The target is ribosomal RNA large subunit methyltransferase E from Acinetobacter baumannii.

Target sequence: MATRITNQKLSKSSRAWMREHLDDPFVKKAQKEGYRARAAYKLLEIQEKYKLIKPGMTVVDLGAAPGSWSQIAGKLVGSKGLVIASDILPMDALPDVTFLQGDFREEAVFEKLLNILNGRQVDIVISDMAPNTSGNRAVDQPRQIYLCELALDFAQKVLGPNGQFVVKVFQGAGFDEFRKQVVDSFDVLKTAKPAASRARSKEVFLVGQGRKKALQ

Starting minibinder sequence: MTRQELVDFLQILYTTAEDDNETRMYYALYEFYKKGGTDTTELRKLYEENPEDARKFDLIAEMGNALR

Predicted complex (target, then binder):
């Protein structure tokens, strides 16, 4: 019978798993570097190669929790820049980052992001959004593509002249069609596969530079 | 095991996870326990369809039960 207050022992598996992580030399190294997640290294590689984020820029970070991309963006844009982060999950505060918790699929969240921007044009939208995986690509891939399309739609509405867009997307069904939408929206499209991405992952990052003007 | 110790361990897990899905799972658990949560049933539904995630989720939930 389980009770709320007990000397219940953790299983051998749980204790072994804890010790394994606490003794791992990589854990100590990662703590020293201070990034909130390994995904930080994916953005750092993209930034090193393309120099997308600059001082004074306004950045929107979609799918931001736990906040590793916002950490990097905040440092790069500096005190005169702005980082707005959004995620369905809560996120621990970061200095000089504005956070909106919400489901990006909801119109109300889009409207709240626009209100926070208050007419300010966005220099770059970065998105690392992904659905929770079911383990079935036939289900997961359309869900992922849909989130990418929502991010692109948002970017098309908020990016200023010469605006930029970075989005994680998985190769597979719907990828070529989505890539074409990005090609149609930006002057330049680059495709990146960071070394920090797992080699067998089908994720790539599309980098759109120079927002095309909408037909007037 | 104290709640703060579990929260600290979860912070290690989400900062060092190799897989983005694991990162988000550990972070969701981190936020849950940091806020004083006690019942992981609804949260588990988000992650139980992947056997590897479900196994790791269950290990964390066991640690949460040991707080009691």
């Amino acid at each position: 019978m389980a009770t709320r207050i007990t000397n219940q022992k953790l299983s051998k598996s749980s204790r072994a798993w804890m010790r394994e992580h606490l003794d791992d030399p990589f854990v100590k190294k990662a703590q020293k570097e201070g990034y909130r997640a390994r995904a930080a290294y994916k953005l750092l590689e993209i930034q090193e190669k393309y120099k997308l984020i600059k001082p004074g820029m306004t950045v929107v970070d979609l799918g931001a929790a736990p906040g590793s991309w916002s950490q990097i963006a905040g440092k790069l844009v500096g005190s005169k820049g702005l980082v707005i982060a959004s995620d369905i999950l809560p996120m621990d505060a970061l200095p000089d980052v504005t956070f909106l918790q919400g489901d990006f699929r909801e119109e109300a969240v889009f409207e709240k992001l626009l209100n926070i921007l208050n007419g300010r044009q966005v220099d770059i939208v970065i998105s690392d959004m992904a659905p929770n995986t079911s383990g079935n690509r036939a289900v997961d891939q359309p869900r992922q593509i849909y989130l990418c399309e929502l991010a692109l739609d948002f970017a098309q509405k908020v990016l200023g002249p010469n605006g930029q867009f970075v989005v994680k997307v998985f190769q597979g069904a719907g990828f070529d069609e989505f890539r074409k939408q990005v090609v149609d929206s930006f002057d330049v499209l680059k495709t990146a596969k960071p070394a920090a991405s797992r080699a067998r992952s089908k994720e790539v990052f599309l980098v759109g530079q120079g927002r095309k003007k909408a037909l007037q | 095991m104290t709640r703060q110790e579990l929260v600290d361990f979860l912070q290690i897990l989400y900062t060092t996870a190799e897989d983005d899905n694991e990162t988000r799972m550990y972070y969701a658990l981190y936020e849950f326990y940091k806020k004083g949560g006690t019942d992981t049933t609804e949260l588990r539904k988000l992650y139980e369809e992947n056997p590897e995630d479900a196994r790791k989720f269950d290990l964390i939930a066991e640690m949460g039960n040991a707080l009691r």

All structures and effects on binding described here are computed predictions, not laboratory measurements.

## Step 1: Positions 14, 26 and 59

The binder changes Y to M at position 14, Y to V at position 26 and L to T at position 59. Y14 rests on target R36 and P66, while Y26 and L59 both meet target W17. Is this variant predicted to bind less well than the start?

Yes, far less well, so the start remains the current lead. M14 keeps only P66, V26 loses steady contact, and binder F9 slips off W17, though T59 still reaches it. Uncovering that large ring may be costly, but the replacements are not tested separately.

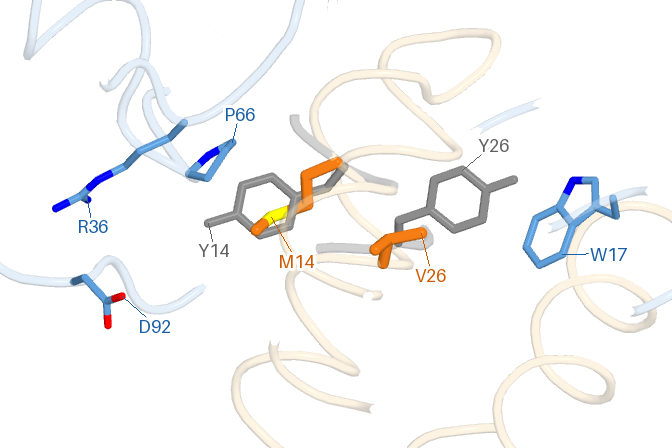
Y to M at position 14 and Y to V at position 26, with old side chains gray, new ones orange, and target W17, R36 and P66 blue. These views use one predicted model apiece and draw its polar contacts as dashes; the text counts only contacts that most of the models share.

## Step 2: Position 21

Binder N21, in the second helix, lies against target T133. Could N to S at position 21 tighten the predicted hold?

No, the hold stays similar, and N21 stays. Serine still reaches T133, so a smaller polar side chain seems adequate.

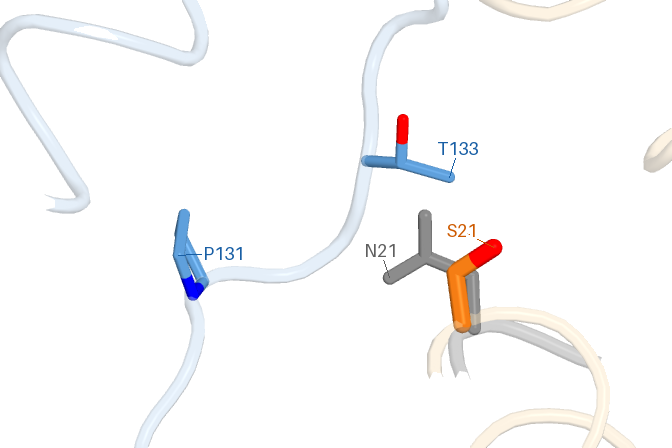
N to S at position 21, beside target P131 and T133.

## Step 3: Position 14

Binder Y14, in the first helix, leans on target R36 and P66. What does Y to L at position 14 do to modelled binding?

It weakens it, and the replacement is discarded. L14 only grazes target R36, A37 and R38. A flat ring probably fits against arginine and proline better than a short, branched chain does.

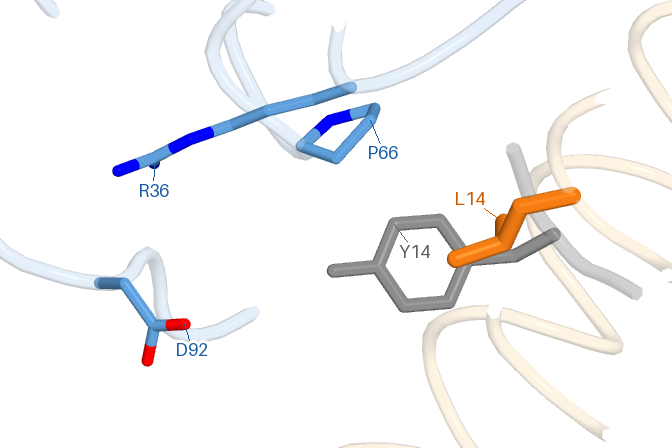
Y to L at position 14, near target R36 and P66.

## Step 4: Position 24

Binder R24, in the second helix, forms a salt bridge with target D87 and touches L89. Is R to V at position 24 predicted to be beneficial, detrimental or neutral?

Beneficial, and this becomes the current lead. V24 merely brushes target L89 and N132, but binder N21 gains hydrogen bonds to target T133, and the backbone of binder L46 gains one to N132. A smaller side chain may let this target loop settle closer.

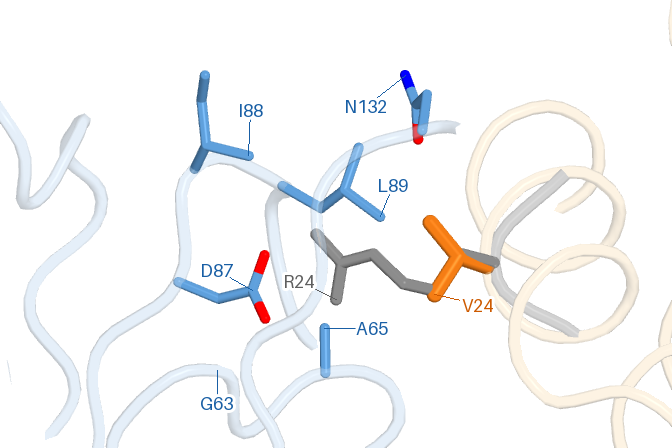
R to V at position 24, among target D87, L89 and N132.

## Step 5: Position 21

Binder N21 now hydrogen-bonds to both the backbone and side chain of target T133. Would skipping N to S at position 21 mean missing a better binder?

No, predicted binding is about the same, and the lead stands. S21 hardly reaches T133, which suggests those bonds alone do not explain the previous gain.

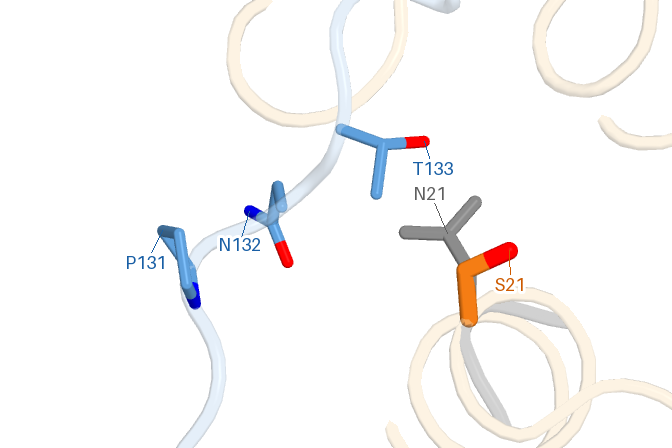
N to S at position 21, facing target N132 and T133.

## Step 6: Positions 21, 52, 53 and 58

N to S at position 21 joins three fourth-helix replacements: E to D at position 52, D to H at position 53 and D to S at position 58. N21 bonds to target T133, D53 skims it, and the others lack steady contacts. Is the variant expected to bind less well than the current lead?

No, just as well, and it is not adopted. S21 and H53 touch T133 only lightly. Positions 52 and 58 stay off the interface, which may explain their tolerance.

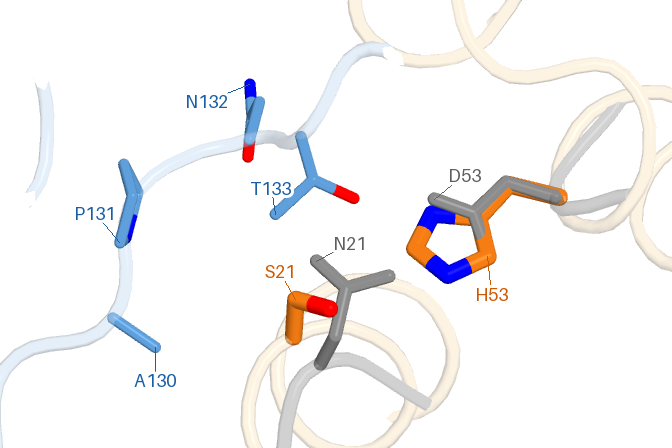
N to S at position 21 and D to H at position 53, near target P131 and T133.

## Step 7: Position 46

Binder L46, in the third helix, hydrogen-bonds through its backbone to target N132. Could L to K at position 46 give a tighter hold?

No, the computed hold stays similar, and the lead is unchanged. K46 makes the same bond, presumably because it needs no particular side chain.

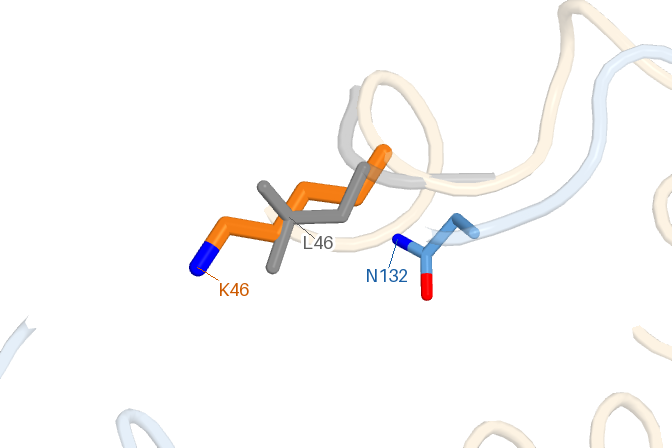
L to K at position 46, beside target N132.

## Step 8: Positions 17, 20, 31 and 54

The replacements are A to V at position 17, D to S at position 20, E to Q at position 31 and A to S at position 54. A17's backbone bonds to target R38, and D20 pairs with target K42 and K168 near acidic D128 and E203. E31 meets target P90 and D92, while A54 has no steady partner. What happens to predicted binding?

Nothing notable, so the lead stays. V17 only grazes R38, S20 hydrogen-bonds to K168, and Q31 to D92. Relief from like-charge repulsion may offset the lost salt bridges.

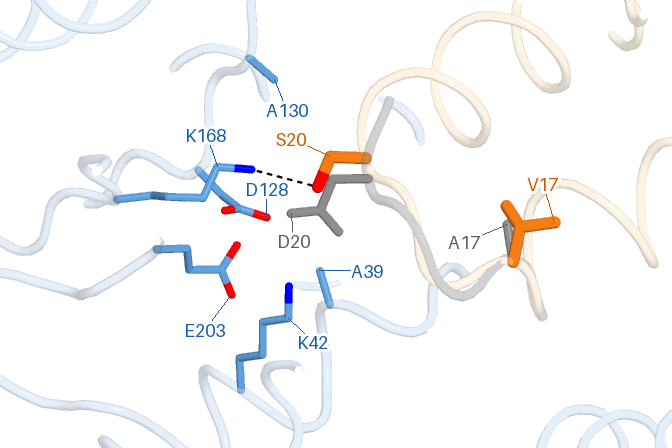
D to S at position 20 and A to V at position 17, with target K42, D128, K168 and E203.

## Step 9: Positions 18, 24, 49 and 66

This step combines E to W at position 18, V to W at position 24, E to W at position 49 and A to S at position 66. E18 touches target R38, and E49 pairs with target R143. V24 and A66 brush target L89 and L10, respectively. Is the set beneficial, detrimental or neutral?

Strongly detrimental in the prediction, and it is dropped. W18 adds target R198, W24 presses on target D87, I88 and L89, and W49 loses the salt bridge. Binder N21 also loses its bonds to target T133, so the added bulk may displace that loop.

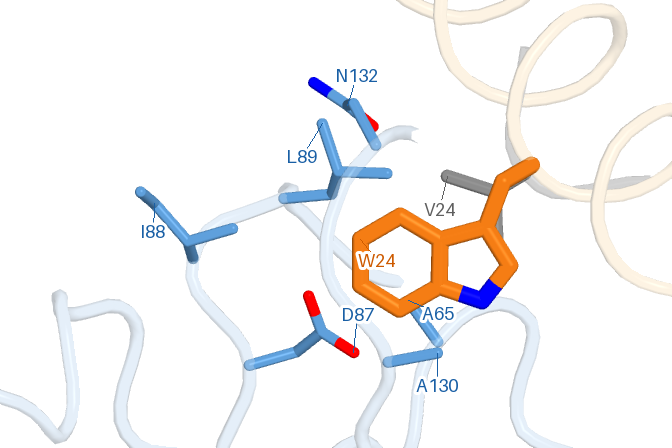
V to W at position 24, with target D87, I88 and L89.

## Step 10: Positions 14, 21 and 28

Here the binder takes Y to F at position 14, N to S at position 21 and A to S at position 28. Y14 contacts target R36 and P66, N21 bonds to target T133, and A28 skims target L89. Would passing over this variant mean missing a better binder?

No, predicted binding declines, so it is set aside. F14 keeps P66 but not R36, while S21 still bonds to T133 and S28 still skims L89. Since S21 alone is neutral, suspicion falls on the missing tyrosine hydroxyl, though S28 may contribute.

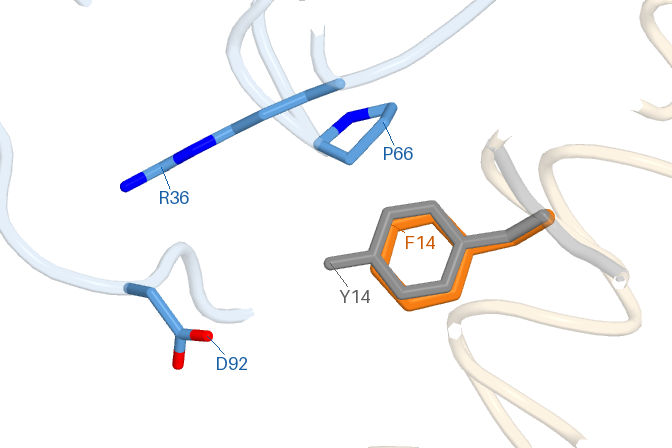
Y to F at position 14, near target R36 and P66.

## Step 11: Positions 21, 31 and 48

N to S at position 21 comes with E to Q at position 31 and E to G at position 48. N21 bonds to target T133, E31 sits by target P90 and D92, and loop residue E48 has no steady contact. Is the variant predicted to bind less well?

No, just as well, and the lead remains. S21 bonds to T133 and Q31 to D92. Removing the repulsion at D92 apparently brings little in this combination.

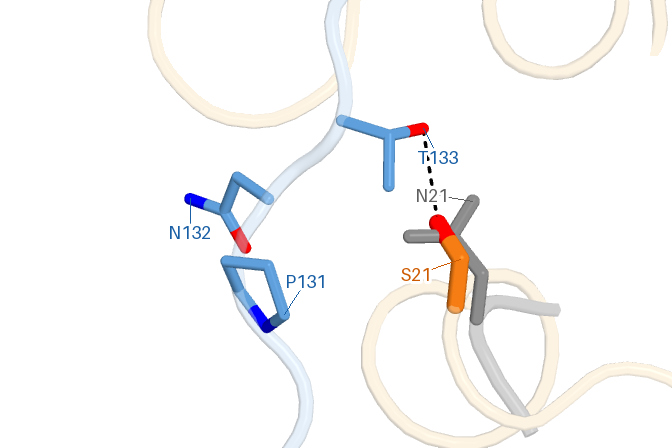
N to S at position 21, alongside target P131, N132 and T133.

## Step 12: Positions 26, 34 and 66

The binder changes Y to L at position 26, K to I at position 34 and A to L at position 66. Y26 lies on target W17, K34 forms a salt bridge with target D92, and A66 grazes target Q8 and L10. Could these replacements tighten the hold?

No, the modelled hold is far looser, and none is kept. L26 still meets W17 and L66 reaches target K9 and L10, but I34 loses D92. The missing charge pair, the missing aromatic ring or both could be responsible.

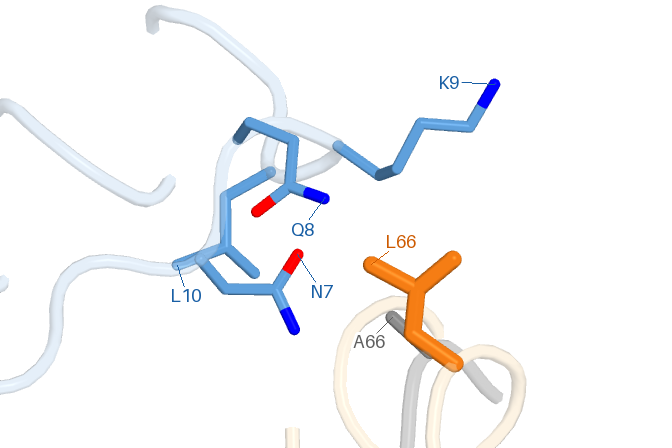
A to L at position 66, beside target K9 and L10.

## Step 13: Positions 24, 31, 62 and 63

The replacements are V to R at position 24, E to Q at position 31, E to D at position 62 and M to I at position 63. V24 brushes target L89, and E31 neighbours target D92. In the fourth helix, E62 bonds to target S11 and S14, and M63 contacts target L10, S14, W17 and M18. What does this set do to binding?

It slightly strengthens predicted binding and becomes the current lead. R24 regains its salt bridge to target D87 and bonds to the backbone of target A65, while Q31 bonds to D92. D62 keeps only S14, and I63 keeps L10 and M18. No single replacement can take credit, particularly as valine outperforms arginine in step 4.

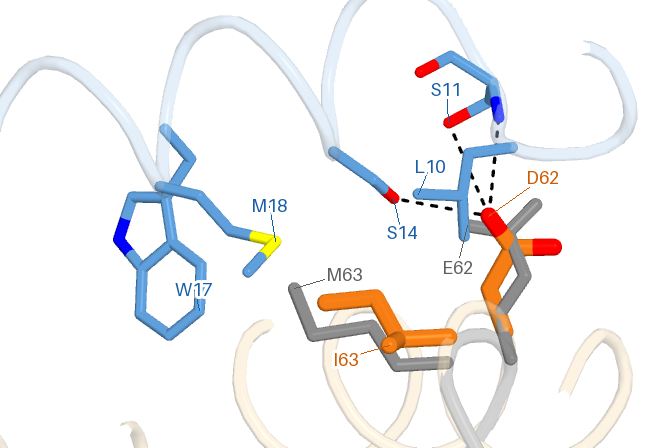
M to I at position 63 and E to D at position 62, with target L10, S11, S14 and M18.

## Step 14: Positions 18, 31, 59 and 62

This step brings E to Y at position 18, Q to Y at position 31, L to E at position 59 and D to T at position 62. The old residues' target partners are, in order, R38, the P90 and D92 pair, W17 and S14. Is the predicted effect beneficial, detrimental or neutral?

Neutral, so the lead holds. Y18 lies against target R38 and R198, Y31 keeps both partners, E59 leaves W17, and T62 shifts to target L10. Gains and losses may cancel.

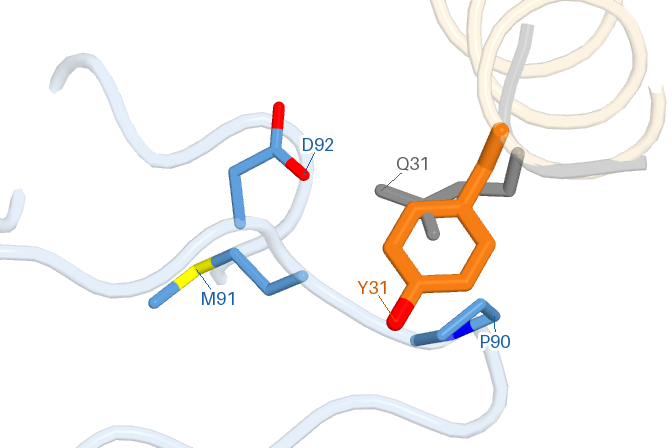
Q to Y at position 31, near target P90 and D92.

## Step 15: Positions 1, 9, 15 and 50

The binder takes M to T at position 1, F to V at position 9, T to M at position 15 and N to S at position 50. M1 touches target M18, and F9 spans target W17, M18, H21 and L22. T15 meets target R36, and N50 bonds to target T133. Would leaving this set out mean missing a better binder?

No, predicted binding falls sharply, and it is left out. T1 loses steady contact and V9 reaches only M18, although M15 adds target A30 and Q31, and S50 still bonds to T133. Losing the broad phenylalanine contact is a plausible but unproven cause.

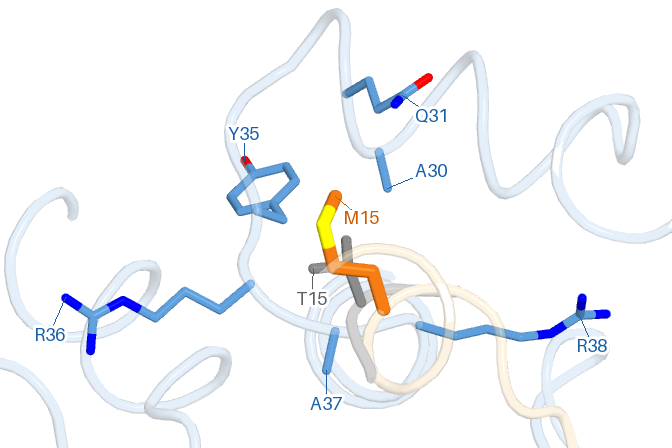
T to M at position 15, among target A30, Q31, R36 and R38.

## Step 16: Positions 46, 60 and 62

L to K at position 46 accompanies I to V at position 60 and D to E at position 62. L46's backbone bonds to target N132, I60 touches target W17, and D62 bonds to target S14. Is this variant expected to bind less well than the current lead?

No, it is predicted to bind better and takes over as lead. K46 and V60 preserve the old contacts, while E62 bonds to S14 and to both the backbone and side chain of target S11. Glutamate's longer reach is a likely contributor, though V60 may also matter.

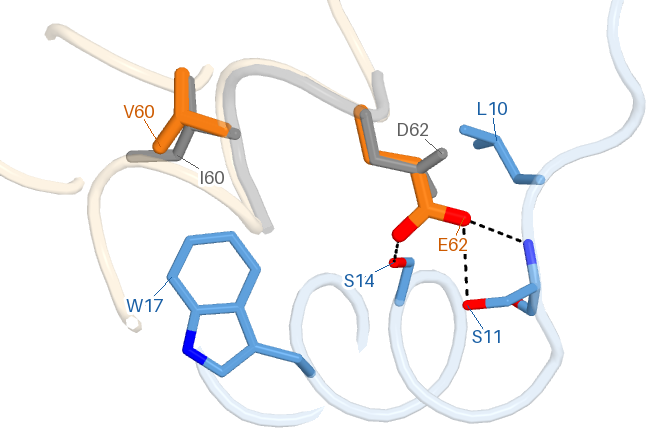
D to E at position 62 and I to V at position 60, with target S11, S14 and W17.

## Step 17: Positions 31, 35, 46 and 65

The replacements are Q to W at position 31, K to Q at position 35, K to A at position 46 and N to R at position 65. Binder Q31 meets target P90 and D92, and K35 grazes P90. The backbones of K46 and N65 bond to target N132 and T6, respectively. Could the set give a tighter hold?

No, the predicted hold is similar, and the lead stays. W31 covers target P90 through D92 and A46 keeps the backbone bond, while Q35 and R65 lack steady contacts. These sites appear tolerant.

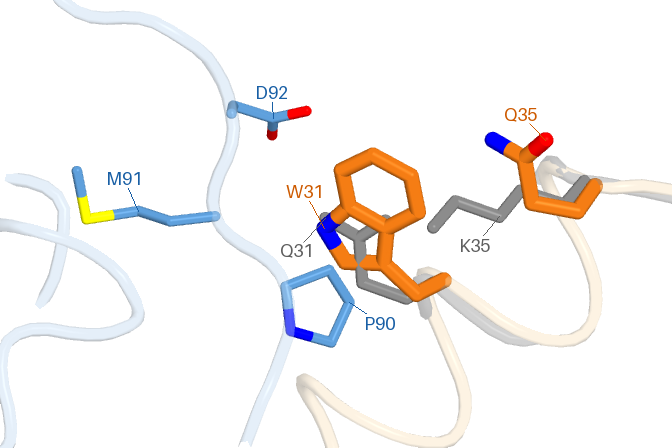
Q to W at position 31 and K to Q at position 35, beside target P90, M91 and D92.

## Step 18: Positions 15, 31 and 50

The binder changes T to E at position 15, Q to M at position 31 and N to D at position 50. T15 rests on target R36, while binder Q31 and N50 hydrogen-bond to target D92 and T133, respectively. What does this do to computed binding?

It weakens it, so the set is discarded. E15 still touches R36, but M31 and D50 lose those hydrogen bonds. Position 31 tolerates other large side chains, so D50 is a reasonable suspect: unlike asparagine, aspartate has no side-chain donor for a backbone carbonyl. E15 cannot be excluded.

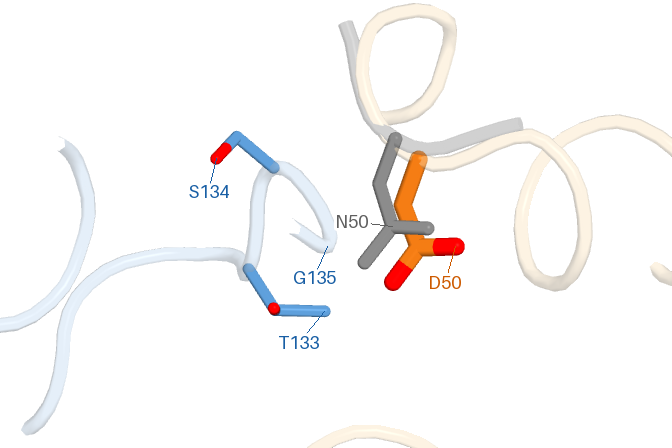
N to D at position 50, near target T133, S134 and G135.

## Step 19: Position 18

Binder E18 sits in a loop against target R38. Would skipping E to Y at position 18 mean missing a better binder?

No, it is predicted to bind about the same, and E18 stays. Y18 also lies against R38, suggesting that this contact needs no negative charge.

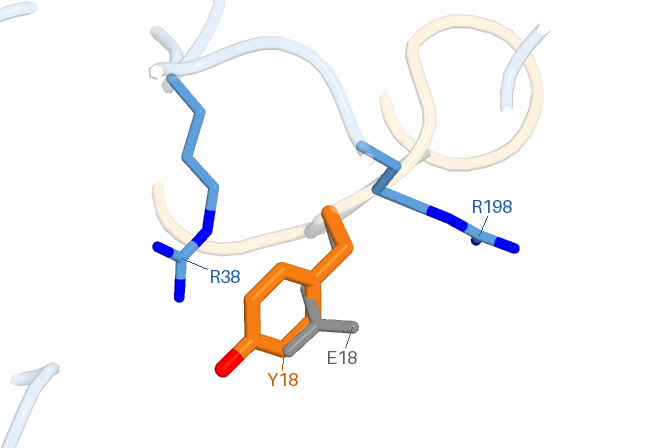
E to Y at position 18, with target R38 and R198.

## What the predictions favor

The best design comes from step 16. It is predicted to bind far better than the start, with a confidently modelled interface. It carries E to Q at position 31, L to K at position 46, I to V at position 60 and M to I at position 63, with R24 and E62 restored.

Final sequence: MTRQELVDFLQILYTTAEDDNETRMYYALYQFYKKGGTDTTELRKKYEENPEDARKFDLVAEIGNALR

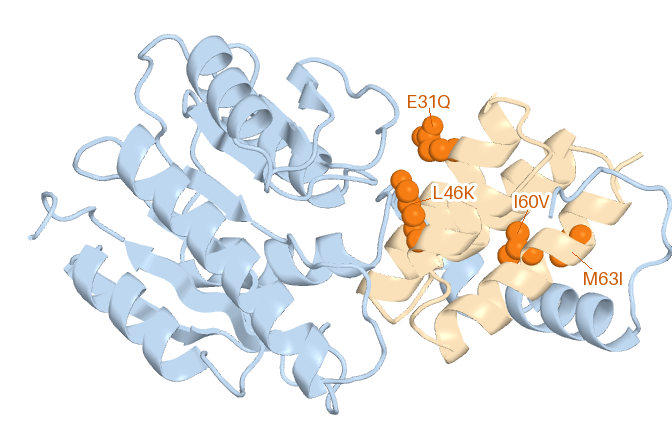
The final complex, with the target pale blue, the binder pale orange and side chains that differ from the start as orange spheres.

The predictions favor hydrophobic cover over target W17 and M18, supplied by aromatic F9 and Y26 and aliphatic V60 and I63. They also favor tyrosine at binder position 14, against target R36 and P66.

Among polar contacts, they appear to favor glutamate at position 62 for target S11 and S14, lysine at 34 for target D92, and a hydrogen-bond donor at 50 for target T133. Binder positions 18, 21, 31 and 46 accept some variety, and position 24 works with valine or arginine.

The changes to avoid are shrinking the aromatics at positions 9, 14 and 26, removing the charge at 34, placing an acid at 50 and adding several tryptophans together. Of these warnings, only the one for position 14 is backed by a lone replacement; the others are inferred from combinations.